Predicted binding determinants of an antibody Fv on an acidic helix-and-loop surface of a halobacterial protein

The target is the Halobacterial output domain-containing protein from Halobacteria, and the site examined here poses a mixed chemical problem. Acidic residues (Asp5, Asp26, Glu30, Glu35, Glu38) lie among greasy or aromatic ones (Val7, Val11, Leu27, Tyr29, Pro34), with a basic residue, Lys12, at one side. A binder must bury the nonpolar surface without leaving the charges unanswered. The binder is an antibody Fv with a heavy and a light chain, each numbered sequentially from its first residue. Both the structures and the binding outcomes below come from a structure prediction model; no assay has measured them.

Target sequence: MTKTDVVTSVVKAVAAQDGVEPAELDLLYEYIDPEILENLCDQEKGDWNFTFQYSDHQVTLTHEGQIFVDGVLHTTSVSTTGE

Starting binder, heavy then light: VH: EVQLQESGPSLVKPSQTLSLTCSVTGDSMTFSLWSWIRKFPGNKLEYMGYIFDEELIYYHPSLKSRISITRDTSKNQYYLQLNSVTTEDTATYYCASDHRHVWGAGTTVTVSS VL: DIVLTQSPATLSVTPGDSVSLSCRASQSVGNFLHWYQQKSHESPRLLIKYANQLESGIPSRFSGSGSGTDFTLSINSVETEDFGMYFCQQRKKSHITFGGGTKLEIK

Modelled complex:
């Protein structure tokens, strides 16, 4: 998972959960420093889960590249075109 | 040290397309919102939009039908295209990194016949 | 759209005076409100982020306060280098907006 991909993947996962376009969401960096997420994804060792609030959602990232929104799994390979 | 510099024409005719380039040095084009902002005569600022990556782009609603923001990470550049310009598009155009809080020096574009 | 209204439009002062600039949002932006300075022939410079956090390298005579809809930028003992335009900006949503600006000028 590249640093750019994790931020976009989180935003798209929450947007999909809410049934809205990404532009309708609060800006992610108002809730968490995106560099924190990117540094976690640069880690290539260890088992970890990381949970944070984004707007009214609880988001969990795993070392395997999974993204959960309020406990619901969204794939990191959610189609880039989605459409 | 992140530095941004705008380049492009200073004069564009009405109905043509305004094309600007922002060259980024001192940072890779990741981990930020790469923005275009313009300042009209009279000191009014308008946020035009941003690109984060090709799947996360925002455009100001009033510009959405004629604006395009793209990037080329291999050149460390991103671009503004504004179609069908009118004299109301005369402004100083800035590129900016919102996460790094850095703006380019600005480039003044006049739209005149 | 979140409209930011700045007042006054122009503020004429003598160096050494202390001043306050107002920014009012049409709806709550929480603390996602930032202040920029733009001097003649320069690009905007960030002064205050998140309503009250001083940006690195900015003199401590600048401070910010407020939350929600009402925000203030204060300059304690204005120096000659402080004259120019001041803008507030909100970034709560992707539809980022700026205030109309306050011109700080020498009396």
């Amino acid at each position: 998972m590249t640093k750019t991909d994790v931020v976009t993947s989180v935003v798209k996962a929450v947007a999909a959960q809410d049934g809205v376009e990404p532009a309708e969401l609060d800006l992610l960096y108002e809730y968490i420093d995106p560099e924190i997420l990117e540094n976690l994804c640069d880690q290539e060792k260890g088992d970890w889960n990381f949970t944070f609030q984004y707007s009214d959602h609880q988001v969990t990232l795993t070392h395997e590249g999974q993204i959960f929104v309020d406990g619901v799994l969204h794939t990191t390979s959610v189609s880039t075109t989605g459409e | 040290e992140v530095q941004l510099q705008e380049s492009g024409p200073s004069l564009v005719k009405p109905s043509q397309t305004l094309s600007l380039t922002c060259s980024v040095t001192g940072d890779s084009m990741t981990f930020s919102l790469w923005s275009w902002i313009r300042k009209f005569p009279g000191n009014k600022l308008e946020y035009m939009g941003y690109i984060f990556d090709e799947e996360l782009i925002y455009y100001h609603p009033s510009l959405k039908s004629r604006i395009s923001i793209t990037r080329d990470t291999s050149k460390n550049q991103y671009y503004l295209q504004l179609n069908s310009v009118t004299t109301e598009d005369t402004a100083t155009y800035y590129c900016a990194s919102d996460h790094r809080h850095v703006w380019g020096a600005g480039t003044t574009v006049t739209v005149s016949s | 759209d979140i409209v930011l209204t700045q007042s006054p439009a122009t503020l004429s002062v003598t160096p050494g005076d202390s001043v306050s600039l107002s920014c009012r949002a049409s709806q709550s932006v929480g603390n996602f409100l930032h202040w920029y300075q733009q001097k003649s022939h320069e690009s905007p410079r960030l002064l205050i982020k998140y309503a009250n956090q001083l940006e690195s390298g900015i003199p401590s005579r600048f401070s910010g306060s407020g939350s929600g809809t009402d925000f203030t930028l204060s300059i304690n003992s204005v120096e000659t280098e402080d004259f120019g335009m001041y803008f507030c900006q909100q970034r709560k949503k992707s539809h980022i907006t700026f205030g109309g600006g306050t011109k700080l000028e020498i009396k």

The mutation heavy p.Phe31Ser is in CDR-H1, where Phe31 packs against target Lys3 and Glu38. Swap in this serine and the binder is predicted to end up stronger, so the design becomes the current lead. Ser31 now rests on Glu35 and hydrogen-bonds to Glu38. A small polar side chain probably suits this acidic patch better than a ring.

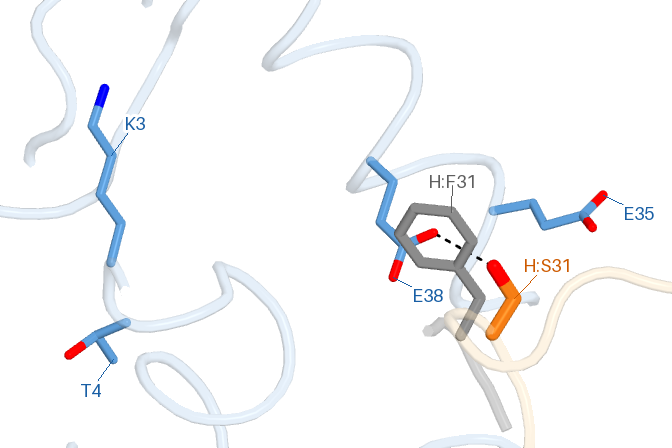
Heavy p.Phe31Ser in close-up, old side chain gray and new one orange, with target Lys3, Thr4, Glu35 and Glu38 in blue. The close-ups each come from a single predicted structure, whose polar contacts are dashed; the description keeps to bonds found in a majority of the models.

The next design combines heavy p.Leu33Val (CDR-H1), light p.Phe32Val (CDR-L1) and light p.Lys93Arg (CDR-L3). In the current lead, Leu33 packs on target Leu27 and Tyr29, Phe32 on Glu30 and Tyr31, while Lys93 forms a salt bridge with Asp26 and hydrogen-bonds to the backbone of Glu24. Following these mutations, the target is expected to be bound far worse than by the current lead, which stays. The model finds no placement it trusts, so there are no new contacts to read. The two smaller valines may give up useful packing, but the mutations are not separated.

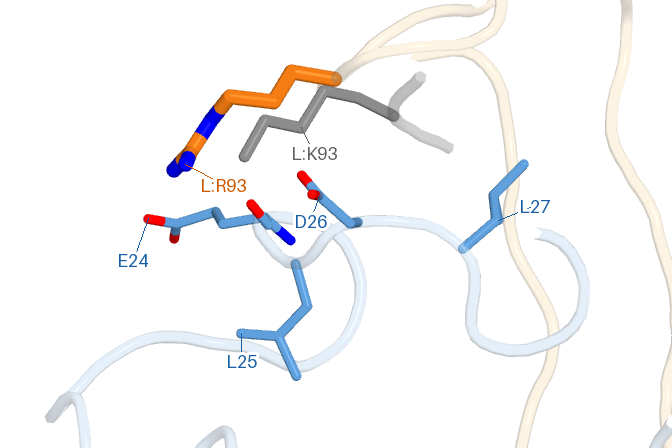
Light p.Lys93Arg laid onto the earlier design's pose, near target Glu24, Leu25, Asp26 and Leu27.

Heavy p.Ser31Lys, p.Glu55Leu and p.Asp98Glu are then tried together, in CDR-H1, H2 and H3. Ser31 contacts Glu35 and Glu38, Glu55 forms a salt bridge with target Lys12, and Asp98 only grazes Tyr29. The predicted effect of the trio on binding is negative, and the current lead is kept. The variant's pose is too uncertain to give contacts. Leucine cannot pair with Lys12, which may contribute.

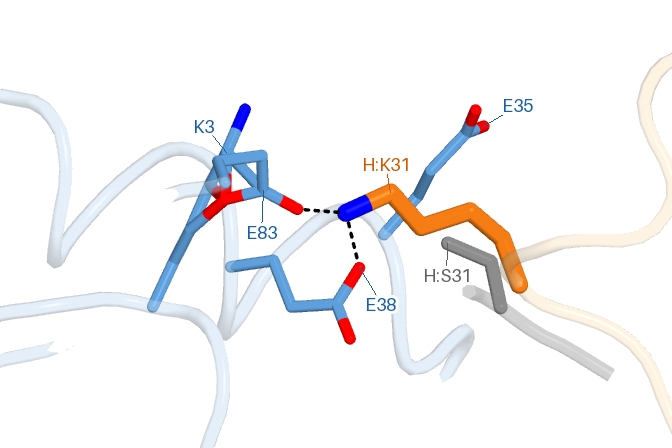
Heavy p.Ser31Lys in close-up, with target Lys3, Glu35, Glu38 and Glu83.

Heavy p.Asp53Pro alters CDR-H2, where Asp53 hydrogen-bonds to target Thr8 despite sitting near the like charge of Asp5. The p.Asp53Pro variant is predicted to be a far weaker binder than the current lead and is dropped. Its pose is unreliable. Proline's side chain cannot hydrogen-bond, so losing the link to Thr8 is a plausible cause.

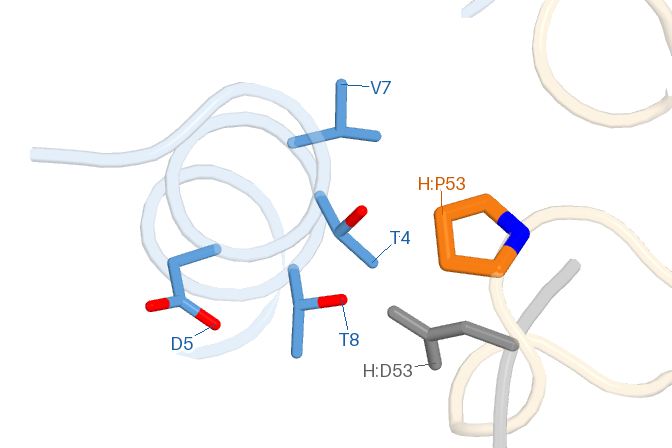
Heavy p.Asp53Pro in close-up, with target Thr4, Asp5, Val7 and Thr8.

Another design joins heavy p.Tyr50Gln (CDR-H2) with light p.Phe32Tyr (CDR-L1) and light p.Tyr50Lys (CDR-L2). Heavy Tyr50 packs on target Leu27, light Phe32 on Glu30 and Tyr31, and light Tyr50 both packs on and hydrogen-bonds to Glu30. Together they yield a binder that, compared to the current lead, is predicted to grip the target far less firmly; none is carried forward. With no dependable pose, the contacts cannot show which mutation is responsible.

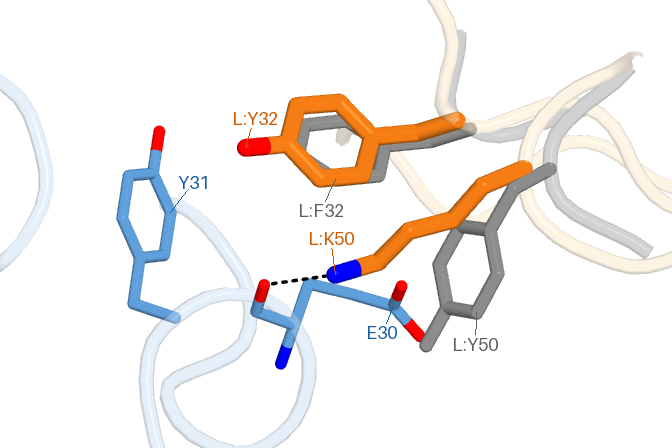
Light p.Phe32Tyr and p.Tyr50Lys in close-up, with target Glu30 and Tyr31.

Light p.Phe32Ala, p.Lys92Tyr and p.Lys93Met affect CDR-L1 and CDR-L3. Phe32 packs on target Glu30 and Tyr31. Both lysines form salt bridges with Asp26; Lys92 also pairs backbone to backbone with Leu27, and the Lys93 side chain hydrogen-bonds to the backbone of Glu24. Predicted affinity after these mutations stands far below that of the current lead, which remains in place. Again the model offers no secure pose. Removing two positive charges facing Asp26 is a likely part of the loss.

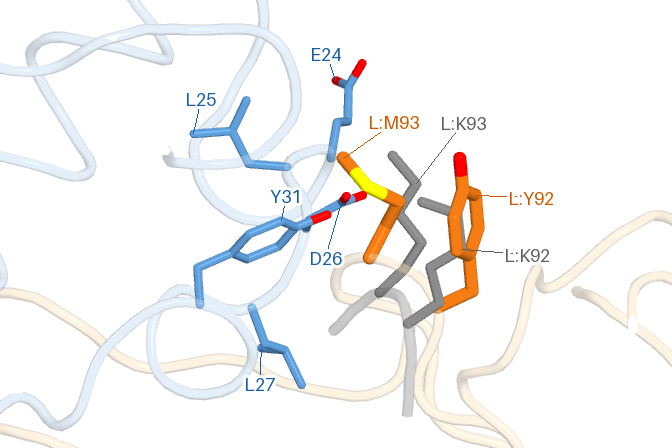
Light p.Lys92Tyr and p.Lys93Met laid onto the earlier design's pose, near target Glu24, Leu25, Asp26, Leu27 and Tyr31.

The next combination is heavy p.Leu33Tyr (CDR-H1), heavy p.Phe52Tyr (CDR-H2) and light p.Arg91Ser (CDR-L3). Leu33 packs on target Leu27 and Tyr29, Phe52 on Asp5 and Val7, and Arg91 forms a salt bridge with Glu30. Swap in all three and the binder is predicted to end up far stronger, so they are carried forward in a new current lead. Tyr33 packs on Tyr29 and Pro34; Tyr52 packs on Val7 and Pro34 and hydrogen-bonds to Glu38; Ser91 packs on and hydrogen-bonds to Glu30. Heavy Tyr58 gains packing on Ala23, while Ser31 loses its bond to Glu38 and heavy Arg100 its salt bridge with Glu35. Tyrosines, both aromatic and polar, plausibly suit this mixed surface, though credit cannot be divided.

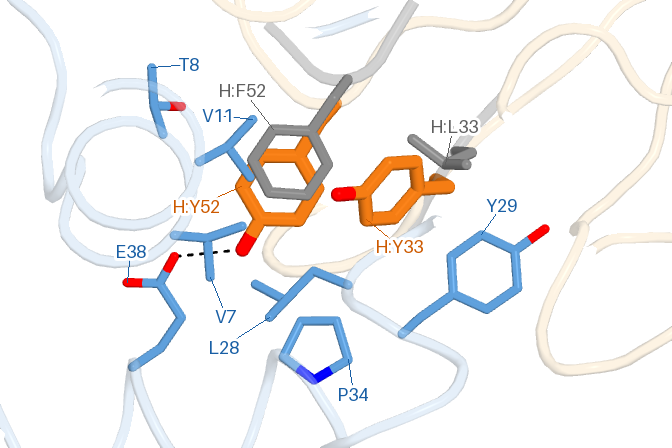
Heavy p.Leu33Tyr and p.Phe52Tyr in close-up, with target Val7, Thr8, Val11, Leu28, Tyr29, Pro34 and Glu38.

Heavy p.His99Asn (CDR-H3) is paired with light p.Gly30Leu (CDR-L1). His99 packs on target Tyr29, and Gly30 has no steady contact. Following this pair, the target is predicted to be bound better than by the current lead, and both mutations are kept. Asn99 still packs on Tyr29 and Leu30 just brushes Tyr31. Ser31 gains packing on Pro34 as Tyr33 loses it. These small shifts do not explain the gain.

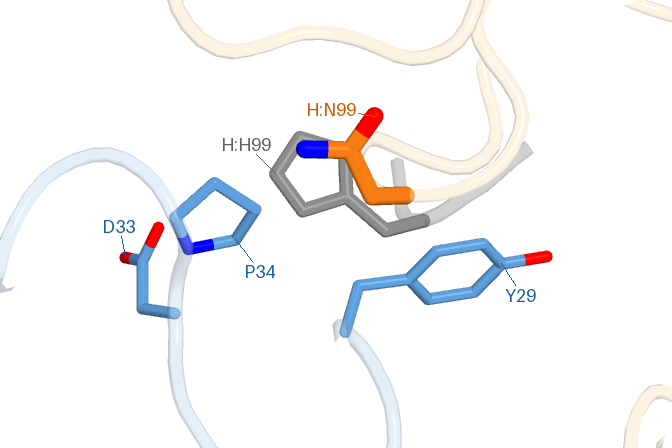
Heavy p.His99Asn in close-up, with target Tyr29, Asp33 and Pro34.

Heavy p.Tyr33Met and light p.Ser91Asn revisit CDR-H1 and CDR-L3, where Tyr33 packs on target Tyr29 and Ser91 hydrogen-bonds to Glu30. The predicted effect of the pair on binding is negative, and the current lead stands. Met33 still packs on Tyr29, and Asn91 hydrogen-bonds to both Tyr29 and Glu30. Heavy Tyr52 gains a hydrogen bond to Asp5 but leaves Pro34, and Ser31 regains one to Glu38. Loss of the ring at position 33 may outweigh the added polar contacts.

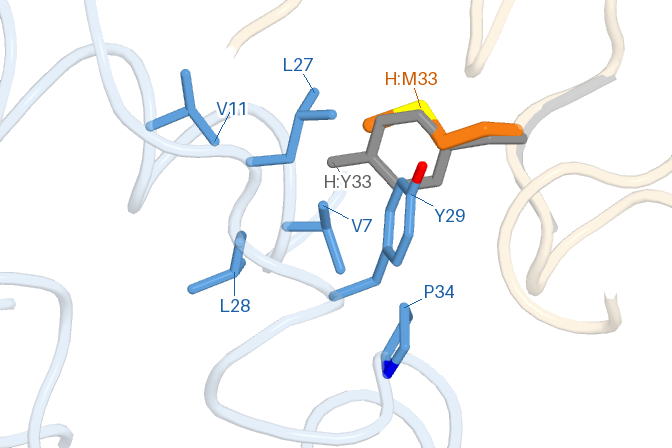
Heavy p.Tyr33Met in close-up, with target Val7, Val11, Leu27, Leu28, Tyr29 and Pro34.

Heavy p.Tyr52Phe is combined with light p.Ser94Thr. Tyr52 packs on target Val7 and Pro34 and hydrogen-bonds to Glu38; Ser94, in CDR-L3, packs on Ala23. The double variant is predicted to be a weaker binder than the current lead, so neither mutation is retained. Phe52 keeps its packing but cannot hydrogen-bond to Glu38, a likely cost. Thr94 adds contacts with Leu25 and Leu27, while heavy Tyr50 loses its packing on Leu27.

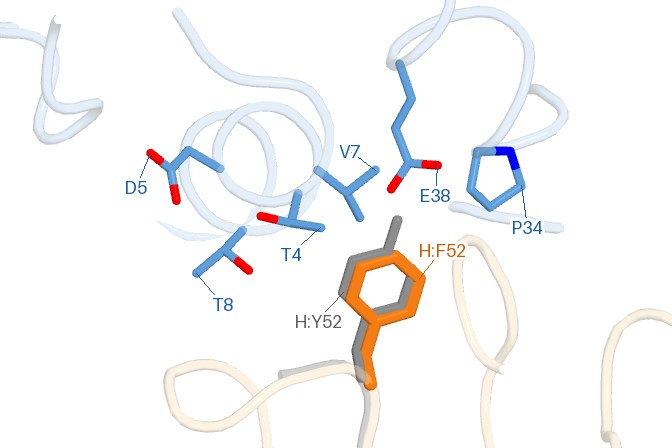
Heavy p.Tyr52Phe in close-up, with target Thr4, Asp5, Val7, Thr8, Pro34 and Glu38.

Heavy p.Glu55Leu is now tested alone, replacing the CDR-H2 residue that forms a salt bridge with target Lys12. It yields a binder that, compared to the current lead, is predicted to grip the target less firmly, and it is set aside. Leu55 packs on Thr8 instead, and Ser31 gains a hydrogen bond to Glu38. Leaving Lys12 without its opposite charge probably accounts for the loss.

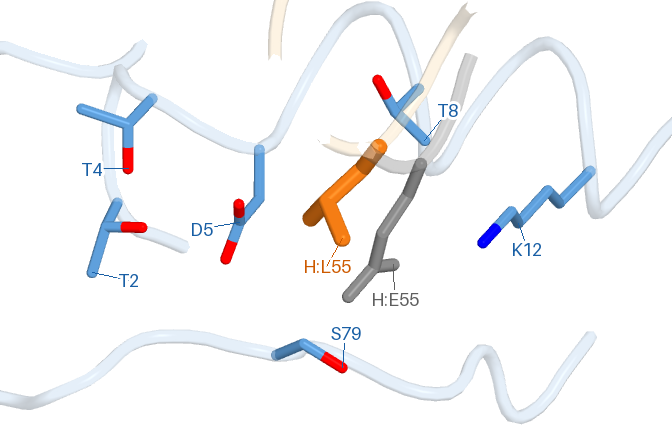
Heavy p.Glu55Leu in close-up, with target Thr2, Thr4, Asp5, Thr8, Lys12 and Ser79.

Heavy p.Ser31Gly, p.Tyr52Arg and p.Asn99Ser change all three heavy loops. Ser31 packs on target Pro34 and Glu35, Tyr52 on Val7 and Pro34 with a hydrogen bond to Glu38, and Asn99 on Tyr29. Predicted affinity after the trio stands far below that of the current lead, which is unchanged. Arg52 makes salt bridges with Asp5 and Glu38 and still packs on Val7, Gly31 merely skims Glu38, and Ser99 remains on Tyr29. Arginine answers the acids but lacks the ring that packed on Pro34, one possible reason.

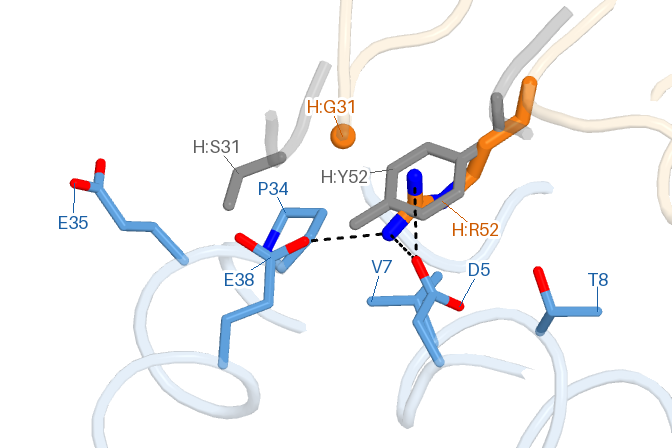
Heavy p.Ser31Gly and p.Tyr52Arg in close-up, with target Asp5, Val7, Thr8, Pro34, Glu35 and Glu38.

Heavy p.Asp53Ser joins light p.Ser94Ala and p.His95Pro. Asp53 hydrogen-bonds to target Thr8 near Asp5, Ser94 packs on Ala23, and His95 has no steady contact. Swap in these three and the binder is expected to end up about as strong as the current lead, which is retained. Ser53 keeps the bond to Thr8, which may be why its lost charge matters little; Ala94 touches Ala23 and Leu27 only lightly, and Pro95 remains idle.

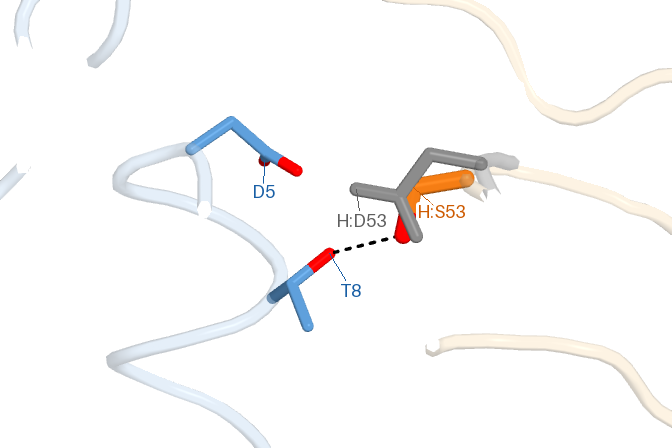
Heavy p.Asp53Ser in close-up, with target Asp5 and Thr8.

Heavy p.Tyr52Trp, p.Glu55Tyr and p.Leu56Met all fall in CDR-H2. Tyr52 contacts target Val7, Pro34 and Glu38, Glu55 pairs with Lys12, and Leu56 packs on Thr8 and Val11. Following these mutations, the target is predicted to be bound worse than by the current lead, and they are discarded. Trp52 packs on Val7, Pro34 and Glu38 without the hydrogen bond, Tyr55 scarcely reaches Thr8 and Lys12, and Met56 packs as leucine did. The lost salt bridge is a probable contributor.

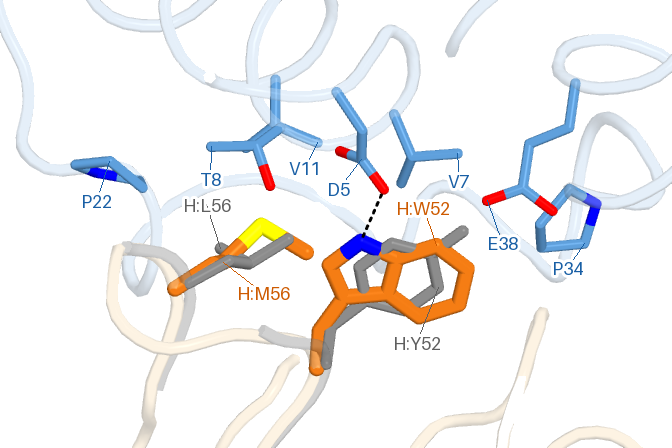
Heavy p.Tyr52Trp and p.Leu56Met in close-up, with target Asp5, Val7, Thr8, Val11, Pro22, Pro34 and Glu38.

Heavy p.Ser31Arg and p.Leu56Ile accompany light p.Ser91Phe. Ser31 packs on target Pro34 and Glu35, Leu56 on Thr8 and Val11, and Ser91 hydrogen-bonds to Glu30. The predicted effect on binding is strongly negative, and the current lead remains. Arg31 forms salt bridges with Glu35, Glu38 and Asp42 and a hydrogen bond to Asn39; Ile56 also reaches Pro22. Phe91 packs on Glu30 but cannot hydrogen-bond to it, which may hurt, as may the lost bond from light Tyr50 to Glu30.

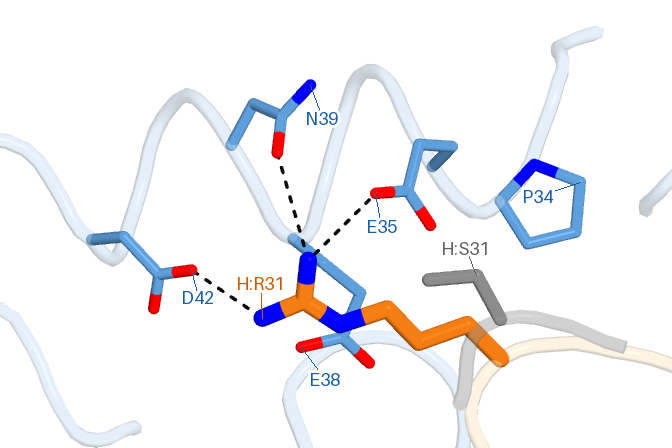
Heavy p.Ser31Arg in close-up, with target Pro34, Glu35, Glu38, Asn39 and Asp42.

Heavy p.Leu56Asp changes the CDR-H2 leucine that packs on target Thr8 and Val11. The p.Leu56Asp variant is predicted to be a far weaker binder than the current lead and is not carried forward. Asp56 has only a marginal contact with Thr8, and packing by heavy Tyr50 on Leu27 and light Ser94 on Ala23 disappears. A charged side chain is likely a poor replacement for a greasy one beside Val11.

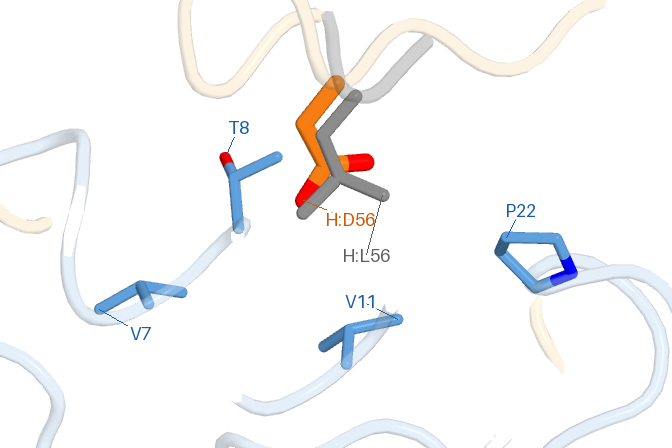
Heavy p.Leu56Asp in close-up, with target Val7, Thr8, Val11 and Pro22.

Light p.Tyr50Arg (CDR-L2) and p.Ser94Val (CDR-L3) are tried together. Tyr50 packs on and hydrogen-bonds to target Glu30, and Ser94 packs on Ala23. They yield a binder that, compared to the current lead, is predicted to grip the target about as firmly, so the lead is unchanged. Arg50 forms a salt bridge with Glu30 and hydrogen-bonds to its backbone; Val94 packs on Ala23 and Leu27 and pairs backbone to backbone with Leu25. Heavy Tyr50 loses Leu27. Keeping a polar partner for Glu30 may help preserve binding.

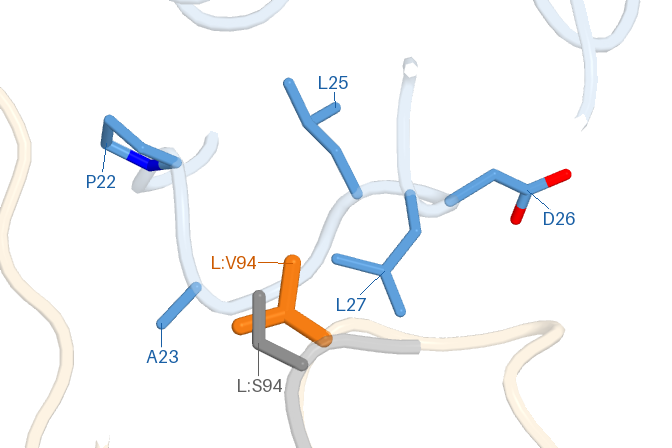
Light p.Ser94Val in close-up, with target Pro22, Ala23, Leu25, Asp26 and Leu27.

The overall best is therefore the design completed by heavy p.His99Asn and light p.Gly30Leu, which also carries heavy p.Phe31Ser, p.Leu33Tyr and p.Phe52Tyr and light p.Arg91Ser. It is predicted to bind far more strongly than the starting binder.

Best design, heavy then light: VH: EVQLQESGPSLVKPSQTLSLTCSVTGDSMTSSYWSWIRKFPGNKLEYMGYIYDEELIYYHPSLKSRISITRDTSKNQYYLQLNSVTTEDTATYYCASDNRHVWGAGTTVTVSS VL: DIVLTQSPATLSVTPGDSVSLSCRASQSVLNFLHWYQQKSHESPRLLIKYANQLESGIPSRFSGSGSGTDFTLSINSVETEDFGMYFCQQSKKSHITFGGGTKLEIK

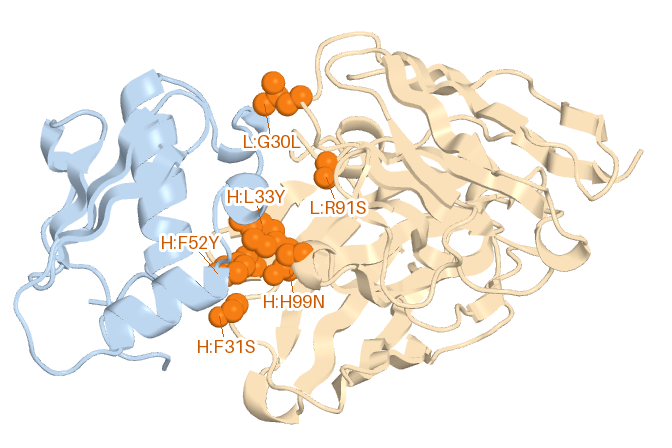
The whole final complex, target pale blue and binder pale orange, with side chains that differ from the start shown as orange spheres.

For this target, the predictions favor a heavy chain that mixes aromatic, polar and charged contacts. Position 56 needs a greasy side chain against Thr8 and Val11; aspartate there is strongly disfavored. Position 55 favors an acid facing Lys12. Position 53 appears to need a hydrogen bond to Thr8 more than a negative charge, and proline should be avoided. Tyrosine is the best choice seen at positions 33 and 52, and serine at 31, where added positive charge brings no predicted benefit; apart from the original p.Phe31Ser gain, these comparisons come from combined mutations. On the light chain, Lys92 and Lys93 answer Asp26, and Phe32 packs by Glu30 and Tyr31; designs altering them fare far worse, but always in combination. Serine at 91 and tyrosine at 50 give Glu30 polar partners, and arginine at 50 seems tolerated. Position 94 looks permissive, since alanine and valine each appear in designs predicted to match the lead. The general caution is that new salt bridges do not make up for lost packing or a poorer overall fit in these predictions.